# Mutating a nanobody against a Paenibacillus HTH araC/xylS-type domain-containing protein

Target sequence: MERQYRYFERIIAYMEGNYMKDLSLEQLCAEVSLSTTYVNHILKSCTHRTFIHVLNEIRIKKACEYLEDDRLKVREIAEKTGFRSSKYFIKIFKDMQGVTPGQYKR

Starting nanobody, numbered sequentially along the chain: QVQLQESGGGLVQAGGSLRLSCAASGTTSSINTMGWYRQAPGKERELVAGIFGKSYILYADSVKSRFTISRDNAKNTVYLQMNSLKPEDTAVYYCAALDSSENYLLYWGQGTQVTVSS

The predicted pose of the binder on its target:
């Protein structure tokens, strides 16, 4: 129990520091010195979610913070939060927030 | 090096609300993860809600939508708002903090009793 949460903290801390990059599960595993099997086990046990889902949750939370700045365009926010395209960003944002980034901004 | 002080527990009727607070003091600069665990008689201690890292929040399935965890970073204080309380929520509630600078040491508070009567 206690060891599982220590590993989970390391995983989340790394993802929160690197969400804006093209971050892969392989890179995360190398950094925390754990196998992909074990990292997936930790994420499933703690969150019931996949690596990509957790990464997108972190990215969308940061996007909501950026949307408070009226000077940033949706495309710029997608880039700043690590999404490869604005189209994908808008889809994931709507899936998680219930509204588009444009609607959220207003 | 870190002390945790819980408050806000007590006796409440089913359907009622309580708000727990946990203030961290001491050498807190490396405390990022804080949360709430509970232990009912004869059961193992379980995670209720936690803020992991800067802002990643987990809830136990049994409390989802009824409980809300929040943090005031300026006060090093974490809160647990407990709404729609059920007799099954009766337990000792413990604050926990993870210190990443000291090999990820886990600190525990003394616990606060929450009792929900029917």
């Amino acid at each position: 129990m206690e060891r599982q949460y220590r590993y989970f903290e390391r995983i989340i801390a790394y993802m929160e520091g690197n969400y804006m990059k093209d971050l892969s599960l392989e890179q995360l595993c190398a950094e925390v010195s754990l196998s992909t099997t074990y990292v997936n086990h930790i994420l499933k046990s703690c969150t019931h979610r996949t690596f990509i889902h957790v990464l997108n949750e972190i990215r969308i939370k940061k996007a909501c913070e950026y949307l408070e700045d009226d000077r940033l365009k949706v495309r710029e926010i997608a880039e700043k939060t690590g999404f490869r395209s604005s189209k994908y960003f808008i889809k994931i944002f709507k899936d998680m927030q219930g509204v588009t980034p444009g609607q959220y901004k207003r | 090096q870190v002390q945790l002080q819980e408050s806000g527990g007590g006796l409440v009727q089913a359907g009622g609300s309580l708000r727990l607070s946990c203030a961290a003091s001491g050498t807190t600069s490396s405390i990022n993860t804080m949360g709430w665990y509970r232990q009912a008689p004869g059961k193992e201690r379980e995670l209720v809600a936690g803020i992991f890292g800067k802002s990643y929040i987990l809830y136990a399935d049994s409390v989802k939508s009824r409980f809300t965890i929040s943090r005031d970073n300026a006060k090093n204080t974490v809160y647990l708002q407990m709404n729609s309380l059920k007799p099954e929520d009766t337990a000792v509630y413990y604050c926990a903090a993870l210190d990443s600078s000291e090999n990820y040491l886990l600190y525990w508070g003394q616990g606060t009793q929450v009792t929900v009567s029917s």

All structures here were computed rather than measured, as was each mutation's effect on binding.

## Round 1: Thr33Ser, Gly53Ala and Leu105Gln

The nanobody received serine in place of Thr33 in CDR1, alanine in place of Gly53 in CDR2 and glutamine in place of Leu105 in CDR3. Thr33 and the Gly53 backbone had hydrogen-bonded to target Glu9, while Leu105 had no lasting contact. The substitutions enhanced predicted affinity, and this variant became the running best.

Ala53 kept the backbone bond and settled against target Ile12 and Ala13. Ser33 only grazed Glu9, Gln105 stayed clear, and the backbones of binder Lys54 and Ser55 lost their bonds to target Glu16. The added methyl plausibly filled a small hydrophobic space, but no mutation was tested alone.

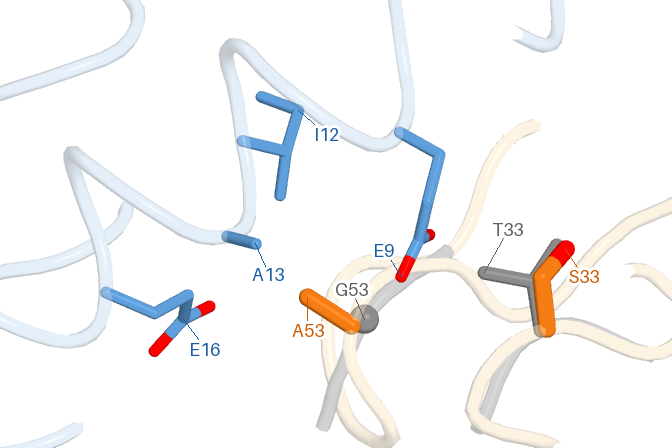
Alanine in place of Gly53 and serine in place of Thr33 near target Glu9, Ile12, Ala13 and Glu16, with old side chains gray, new ones orange and target residues blue. Throughout, dashed lines are the polar contacts of just the one model drawn; the text counts only contacts that most of the models share.

## Round 2: Lys54Gly

Next came glycine in place of Lys54, a CDR2 residue now without steady target contact. Predicted binding was unaffected, and the running best stood. Gly54 made no contact either, suggesting that the lysine contributed little.

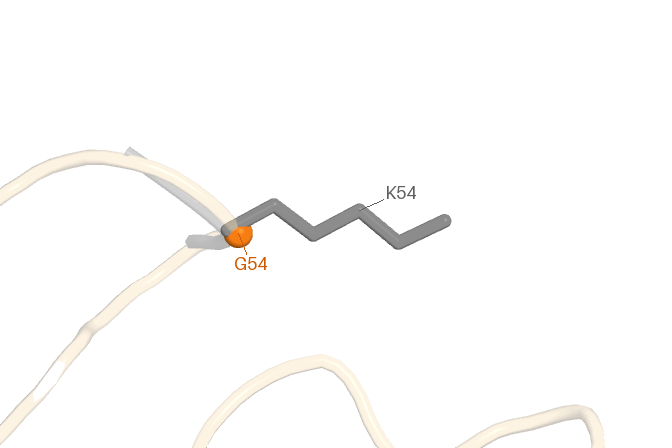
Glycine in place of Lys54, with no target residue near enough to draw.

## Round 3: Leu106Ile

This round put isoleucine in place of Leu106, which rested on target Glu2 from CDR3. The mutation was binding-neutral in the model and was not kept. Ile106 touched target Glu2 and Arg6, and the binder's framework Arg45 reached target Met1, but these additions apparently counted for little.

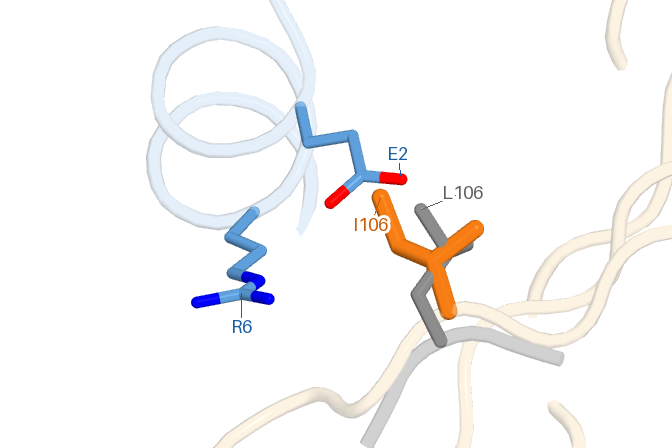
Isoleucine in place of Leu106, beside target Glu2 and Arg6.

## Round 4: Ser33Tyr, Ala53Thr and Ser55Thr

The mutations were tyrosine in place of Ser33, threonine in place of Ala53 and threonine in place of Ser55. Ser33 had brushed target Glu9, Ala53 had met Glu9, Ile12 and Ala13, and Ser55 in CDR2 had hydrogen-bonded to Glu16 and Lys61. The variant's predicted grip was far looser, and it was dropped.

It could not be placed reliably on the target. Each mutation enlarged a small residue near the target's helices, so crowding is a reasonable guess.

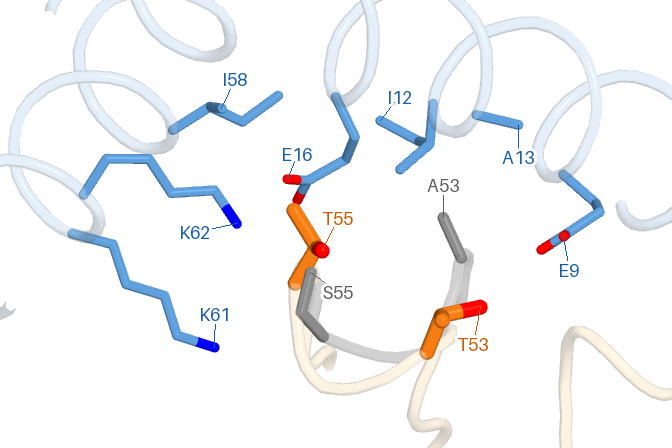
Threonine in place of both Ser55 and Ala53, laid onto the earlier pose near target Glu9, Ile12, Ala13, Glu16 and Lys61.

## Round 5: Leu106Met

This round tried methionine in place of Leu106, the CDR3 neighbor of target Glu2. The substitution enhanced predicted affinity and gave a new running best.

Met106 still lay against Glu2, while the binder's framework Tyr37, Arg45 and Trp108 gathered on target Met1. An unbranched, flexible side chain may have let the target's N-terminus settle against the framework more fully than leucine or isoleucine allowed.

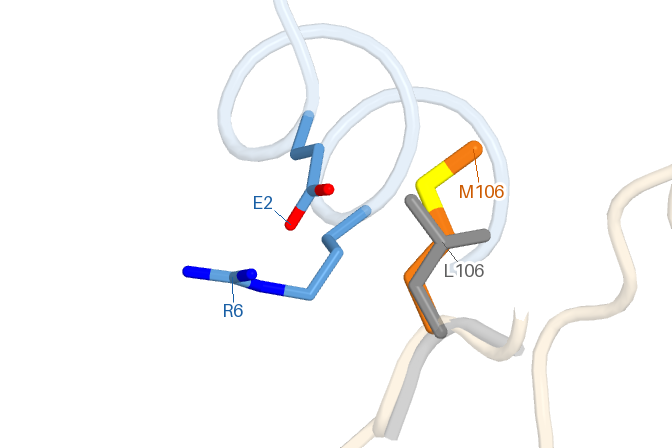
Methionine in place of Leu106, beside target Glu2 and Arg6.

## Round 6: Phe52Leu and Tyr56Arg

CDR2 received leucine in place of Phe52 and arginine in place of Tyr56. Phe52 had covered target Tyr5, Phe8 and Glu9. Tyr56 had nestled among target Phe8, Ile12, Thr47, Val54 and Ile58 and hydrogen-bonded to Glu57. Predicted binding was greatly diminished, and the running best stood.

No dependable binding mode emerged. Removing both rings, and bringing a charge to a largely hydrophobic patch, probably undermined the core of the interface.

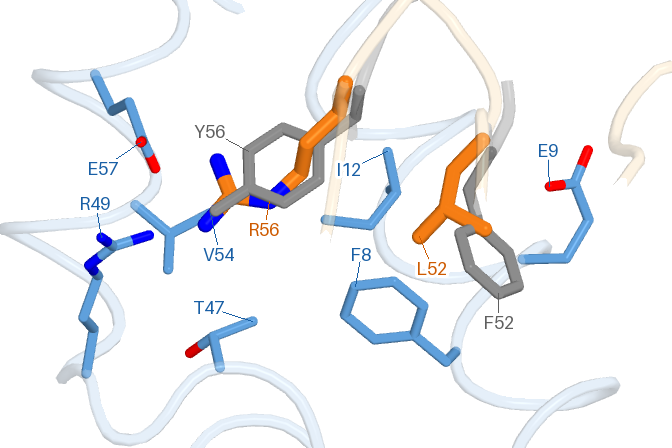
Arginine in place of Tyr56 and leucine in place of Phe52, laid onto the earlier pose near target Phe8, Ile12, Thr47, Val54 and Glu57.

## Round 7: Ser33Arg and Phe52Gln

This variant had arginine in place of Ser33, which skimmed target Glu9, and glutamine in place of Phe52, which lay over Tyr5, Phe8 and Glu9. The pair was a large predicted loss for binding and was discarded.

The nanobody docked differently. Arg33 formed a salt bridge with target Glu9 and leaned on Ile12 and Ala13, while Gln52 moved to Glu16. The charge pairing apparently could not replace the lost aromatic packing.

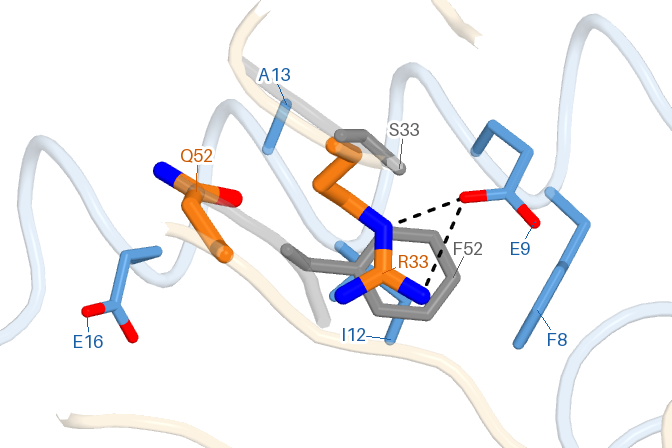
Glutamine in place of Phe52 and arginine in place of Ser33, with the old binder laid onto the new pose near target Phe8, Glu9, Ile12, Ala13 and Glu16.

## Round 8: Ser55Phe and Leu58Phe

CDR2 took phenylalanine in place of both Ser55 and Leu58. Ser55 had hydrogen-bonded to target Glu16 and Lys61, and Leu58 had fitted against Phe8, Cys46 and Thr47. The modelled grip was much looser, so neither was kept.

Phe55 spread over target Ile12, Glu16, Ile58 and Lys61 without the serine's bonds, and Phe58 retained only Thr47. Binder Asp61 gained a salt bridge to target Arg49, but Ala53 lost its bond to Glu9. The rings may have pushed the loop out of its seat.

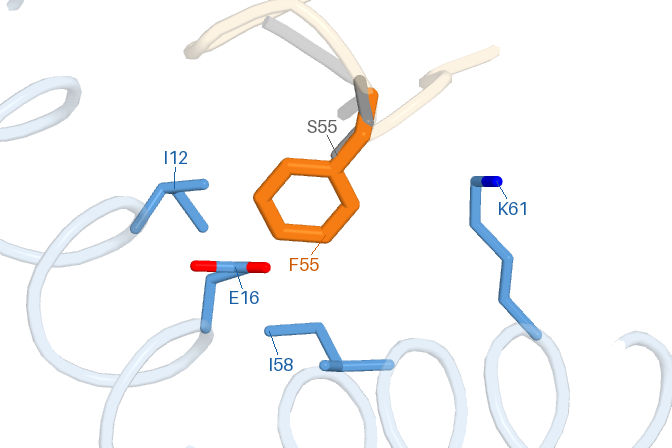
Phenylalanine in place of Ser55, near target Ile12, Glu16, Ile58 and Lys61.

## Round 9: Phe52Trp and Leu58Trp

Tryptophan went in place of Phe52, on target Tyr5, Phe8 and Glu9, and in place of Leu58, on Phe8, Cys46 and Thr47. The substitutions sharply reduced predicted affinity and were set aside.

Trp52 kept Tyr5 and Phe8. Trp58 left Phe8 and Cys46 for target Thr47 and His48, hydrogen-bonding to the Thr47 backbone. The framework's Tyr37 and Arg45 released target Met1, and its Leu47 released Tyr5, as though the larger rings had propped the proteins apart.

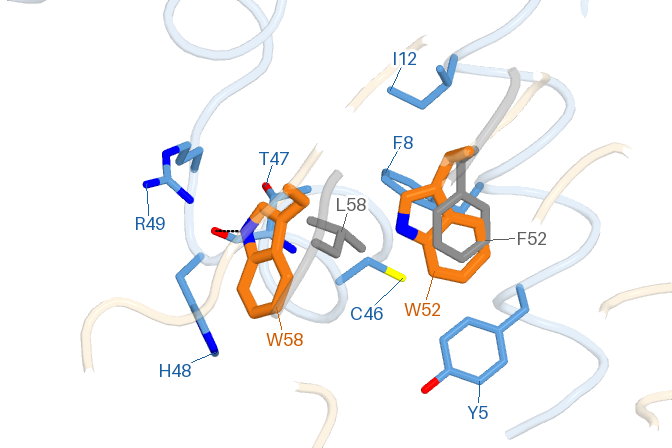
Tryptophan in place of both Leu58 and Phe52, near target Tyr5, Phe8, Cys46, Thr47 and His48.

## Round 10: Leu98Met and Tyr104Lys

CDR3 was examined with methionine in place of Leu98 and lysine in place of Tyr104. Both old residues had lain on target Arg6 and Glu9, with Tyr104 also covering Arg10. Predicted binding was diminished, leaving the running best unchanged.

Met98 kept the leucine's partners and added target Tyr5, whereas Lys104 only brushed Arg6. Trading a flat ring for a positive charge beside the target's arginines seems the likelier cause, though it was not isolated.

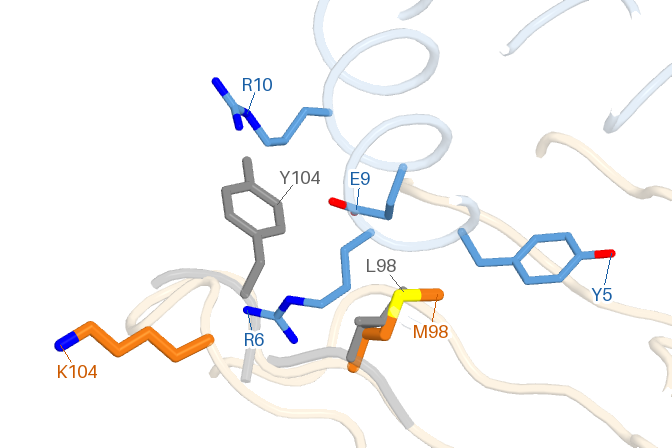
Methionine in place of Leu98 and lysine in place of Tyr104, near target Tyr5, Arg6, Glu9 and Arg10.

## Round 11: Ser30Gly

This round put glycine in place of Ser30, a CDR1 residue with no persistent target contact. The mutation was computed to be binding-neutral and was not retained. Gly30 also stayed off the target, which probably explains the indifference.

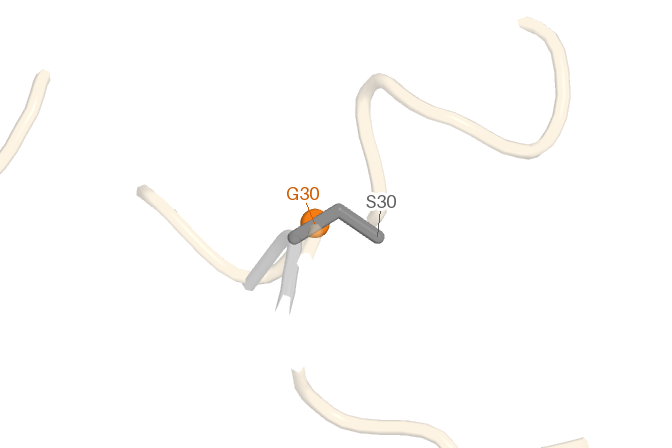
Glycine in place of Ser30, with no target residue within drawing range.

## Round 12: Phe52Met, Ser55Lys and Leu58Asp

CDR2 received methionine in place of Phe52, lysine in place of Ser55 and aspartate in place of Leu58. Phe52 and Leu58 had shared target Phe8, while Ser55 had bonded to Glu16 and Lys61. The predicted grip was far looser, and the variant was dropped.

The model found no convincing placement. A carboxylate against target Phe8 and Cys46 would be costly to bury, and a lysine might be repelled by target Lys61, but the effects could not be separated.

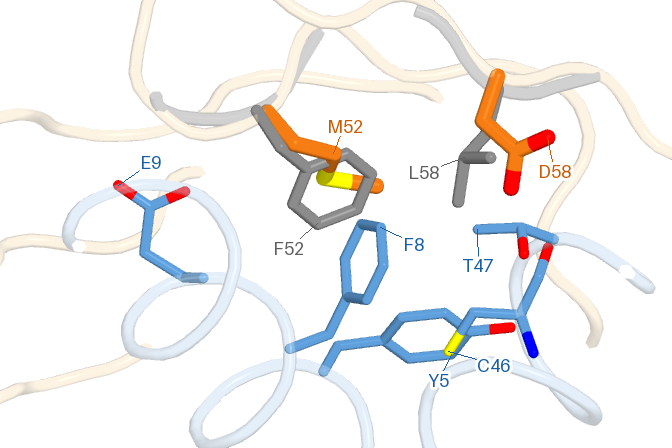
Methionine in place of Phe52 and aspartate in place of Leu58, laid onto the earlier pose near target Tyr5, Phe8, Glu9, Cys46 and Thr47.

## Round 13: Ala53Pro

Next was proline in place of Ala53, which touched target Ile12, Ala13 and Glu16 and bonded to Glu9 through its backbone. The substitution reduced predicted affinity and was not kept.

Pro53 lay against Glu9, Ile12 and Ala13, but proline has no amide hydrogen to donate, and the backbone bond disappeared. That likely explains much of the loss. Binder Ser55 also lost its bond to Glu16, and new bonds from Ser33 to Glu9 and Lys54 to Glu16 did not compensate.

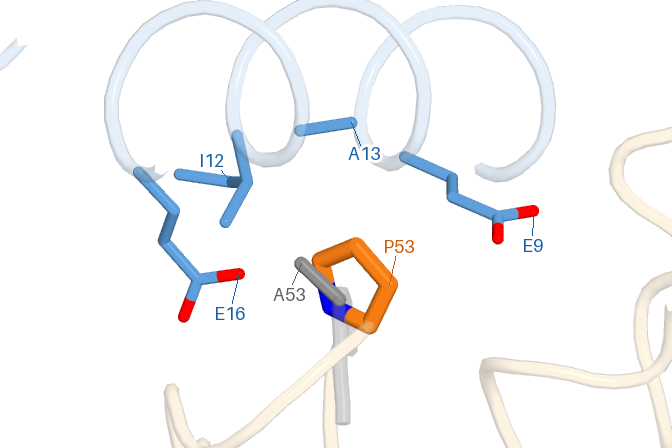
Proline in place of Ala53, beside target Glu9, Ile12, Ala13 and Glu16.

## Round 14: Asn32Arg, Phe52Asn and Leu98Ile

This variant carried arginine in place of Asn32 in CDR1, asparagine in place of Phe52 and isoleucine in place of Leu98. Asn32 had grazed target Glu9, Phe52 had covered Tyr5, Phe8 and Glu9, and Leu98 had met Arg6 and Glu9. Modelled binding was severely diminished, and the running best stood.

Arg32 formed salt bridges with target Glu9 and Glu16, Asn52 bonded to Glu16, and Ile98 touched Tyr5 and Glu9. Binder Ala53 lost its Glu9 bond and its Ile12 contact. As in round 7, polar gains seemed a poor exchange for hydrophobic packing.

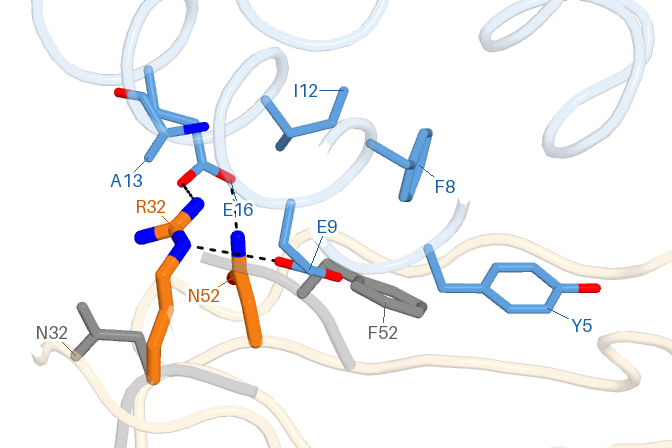
Asparagine in place of Phe52 and arginine in place of Asn32, near target Tyr5, Phe8, Glu9, Ala13 and Glu16.

## Round 15: Leu98Ile and Glu102Asn

CDR3 took isoleucine in place of Leu98, which lay on target Arg6 and Glu9, and asparagine in place of Glu102, which had no steady contact. The pair was a predicted gain for binding and became the running best.

Ile98 touched only Glu9, and Asn102 remained free. The backbones of binder Asn103 and Tyr104 now hydrogen-bonded to target Arg6, although Tyr104 no longer packed against it, and Ser33 closed onto Glu9. The loop may have settled into a better shape, through either mutation or both.

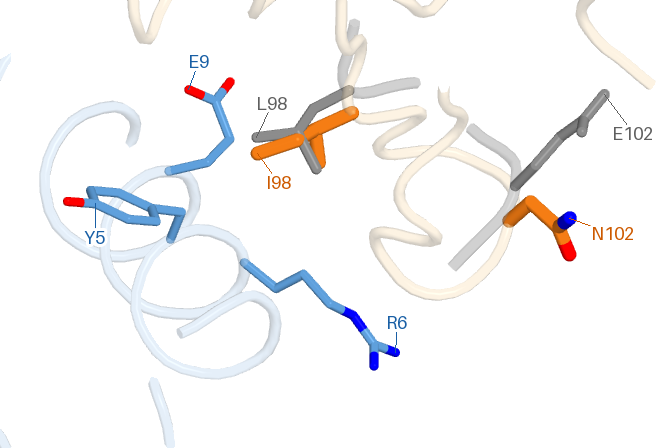
Isoleucine in place of Leu98 and asparagine in place of Glu102, with target Tyr5, Arg6 and Glu9.

## Round 16: Asn103Asp

This round tested aspartate in place of Asn103, whose backbone in CDR3 bonded to target Arg6. The predicted grip was neither tighter nor looser, so the asparagine stayed. Asp103 made the same bond and gained no salt bridge, suggesting that the main chain did the work here.

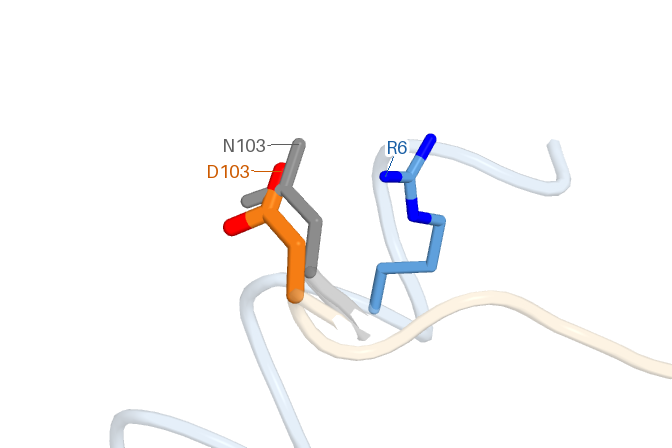
Aspartate in place of Asn103, beside target Arg6.

## Round 17: Phe52Tyr and Leu58Tyr

Tyrosine went in place of Phe52, on target Tyr5, Phe8 and Glu9, and in place of Leu58, on Phe8, Cys46 and Thr47. The substitutions greatly reduced predicted affinity and were not carried forward.

Tyr52 shifted to target Phe8 and Ile12, and Tyr58 held only Thr47. Binder Asn103 lost its bond to Arg6, and Tyr37 left Met1. Like the other rings tried at position 58, tyrosine seemed too large for the leucine's niche, though the hydroxyl added at 52 may also have mattered.

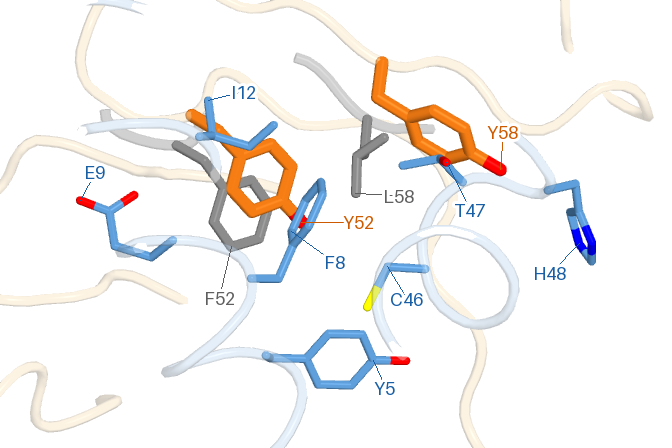
Tyrosine in place of both Phe52 and Leu58, near target Tyr5, Phe8, Ile12, Cys46 and Thr47.

## The final design

The best design came from round 15 and carried Ser33, Ala53, Ile98, Asn102, Gln105 and Met106. It was predicted to bind far better than the starting nanobody, with a confidently modelled interface.

Final sequence: QVQLQESGGGLVQAGGSLRLSCAASGTTSSINSMGWYRQAPGKERELVAGIFAKSYILYADSVKSRFTISRDNAKNTVYLQMNSLKPEDTAVYYCAAIDSSNNYQMYWGQGTQVTVSS

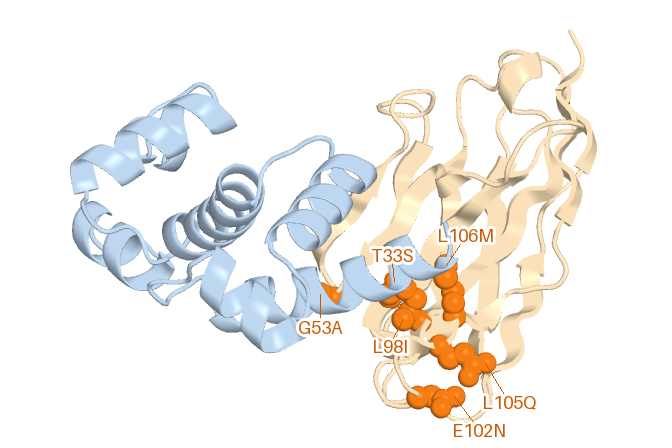
The final complex, with the target pale blue, the binder pale orange and side chains that differ from the start as orange spheres.

## What this target wants from a binder

The predictions favor a closely fitted hydrophobic CDR2. Binder Phe52, Tyr56 and Leu58 converged on target Phe8, with Tyr56 reaching across Ile12, Val54 and Ile58 and bonding to Glu57. Every variant that altered any of them fared far worse, although none was changed alone. Beside them, the models favor small residues: alanine at 53, with its backbone amide free for target Glu9, and serine at 55, bonding to Glu16 and Lys61.

In CDR3, the predictions favor an aliphatic residue at 98 and tyrosine at 104 over target Glu9, with the backbone at 103 and 104 available to Arg6. Flexible methionine at 106, the only improvement traced to a single mutation, accompanied framework packing around target Met1. Binder positions 30, 54 and 103 tolerated the side chains tried.

The predictions argue against rings at binder position 58, proline at 53, added bulk at 33 or 55, and salt bridges to the target's glutamates gained at the expense of packing on Tyr5 and Phe8.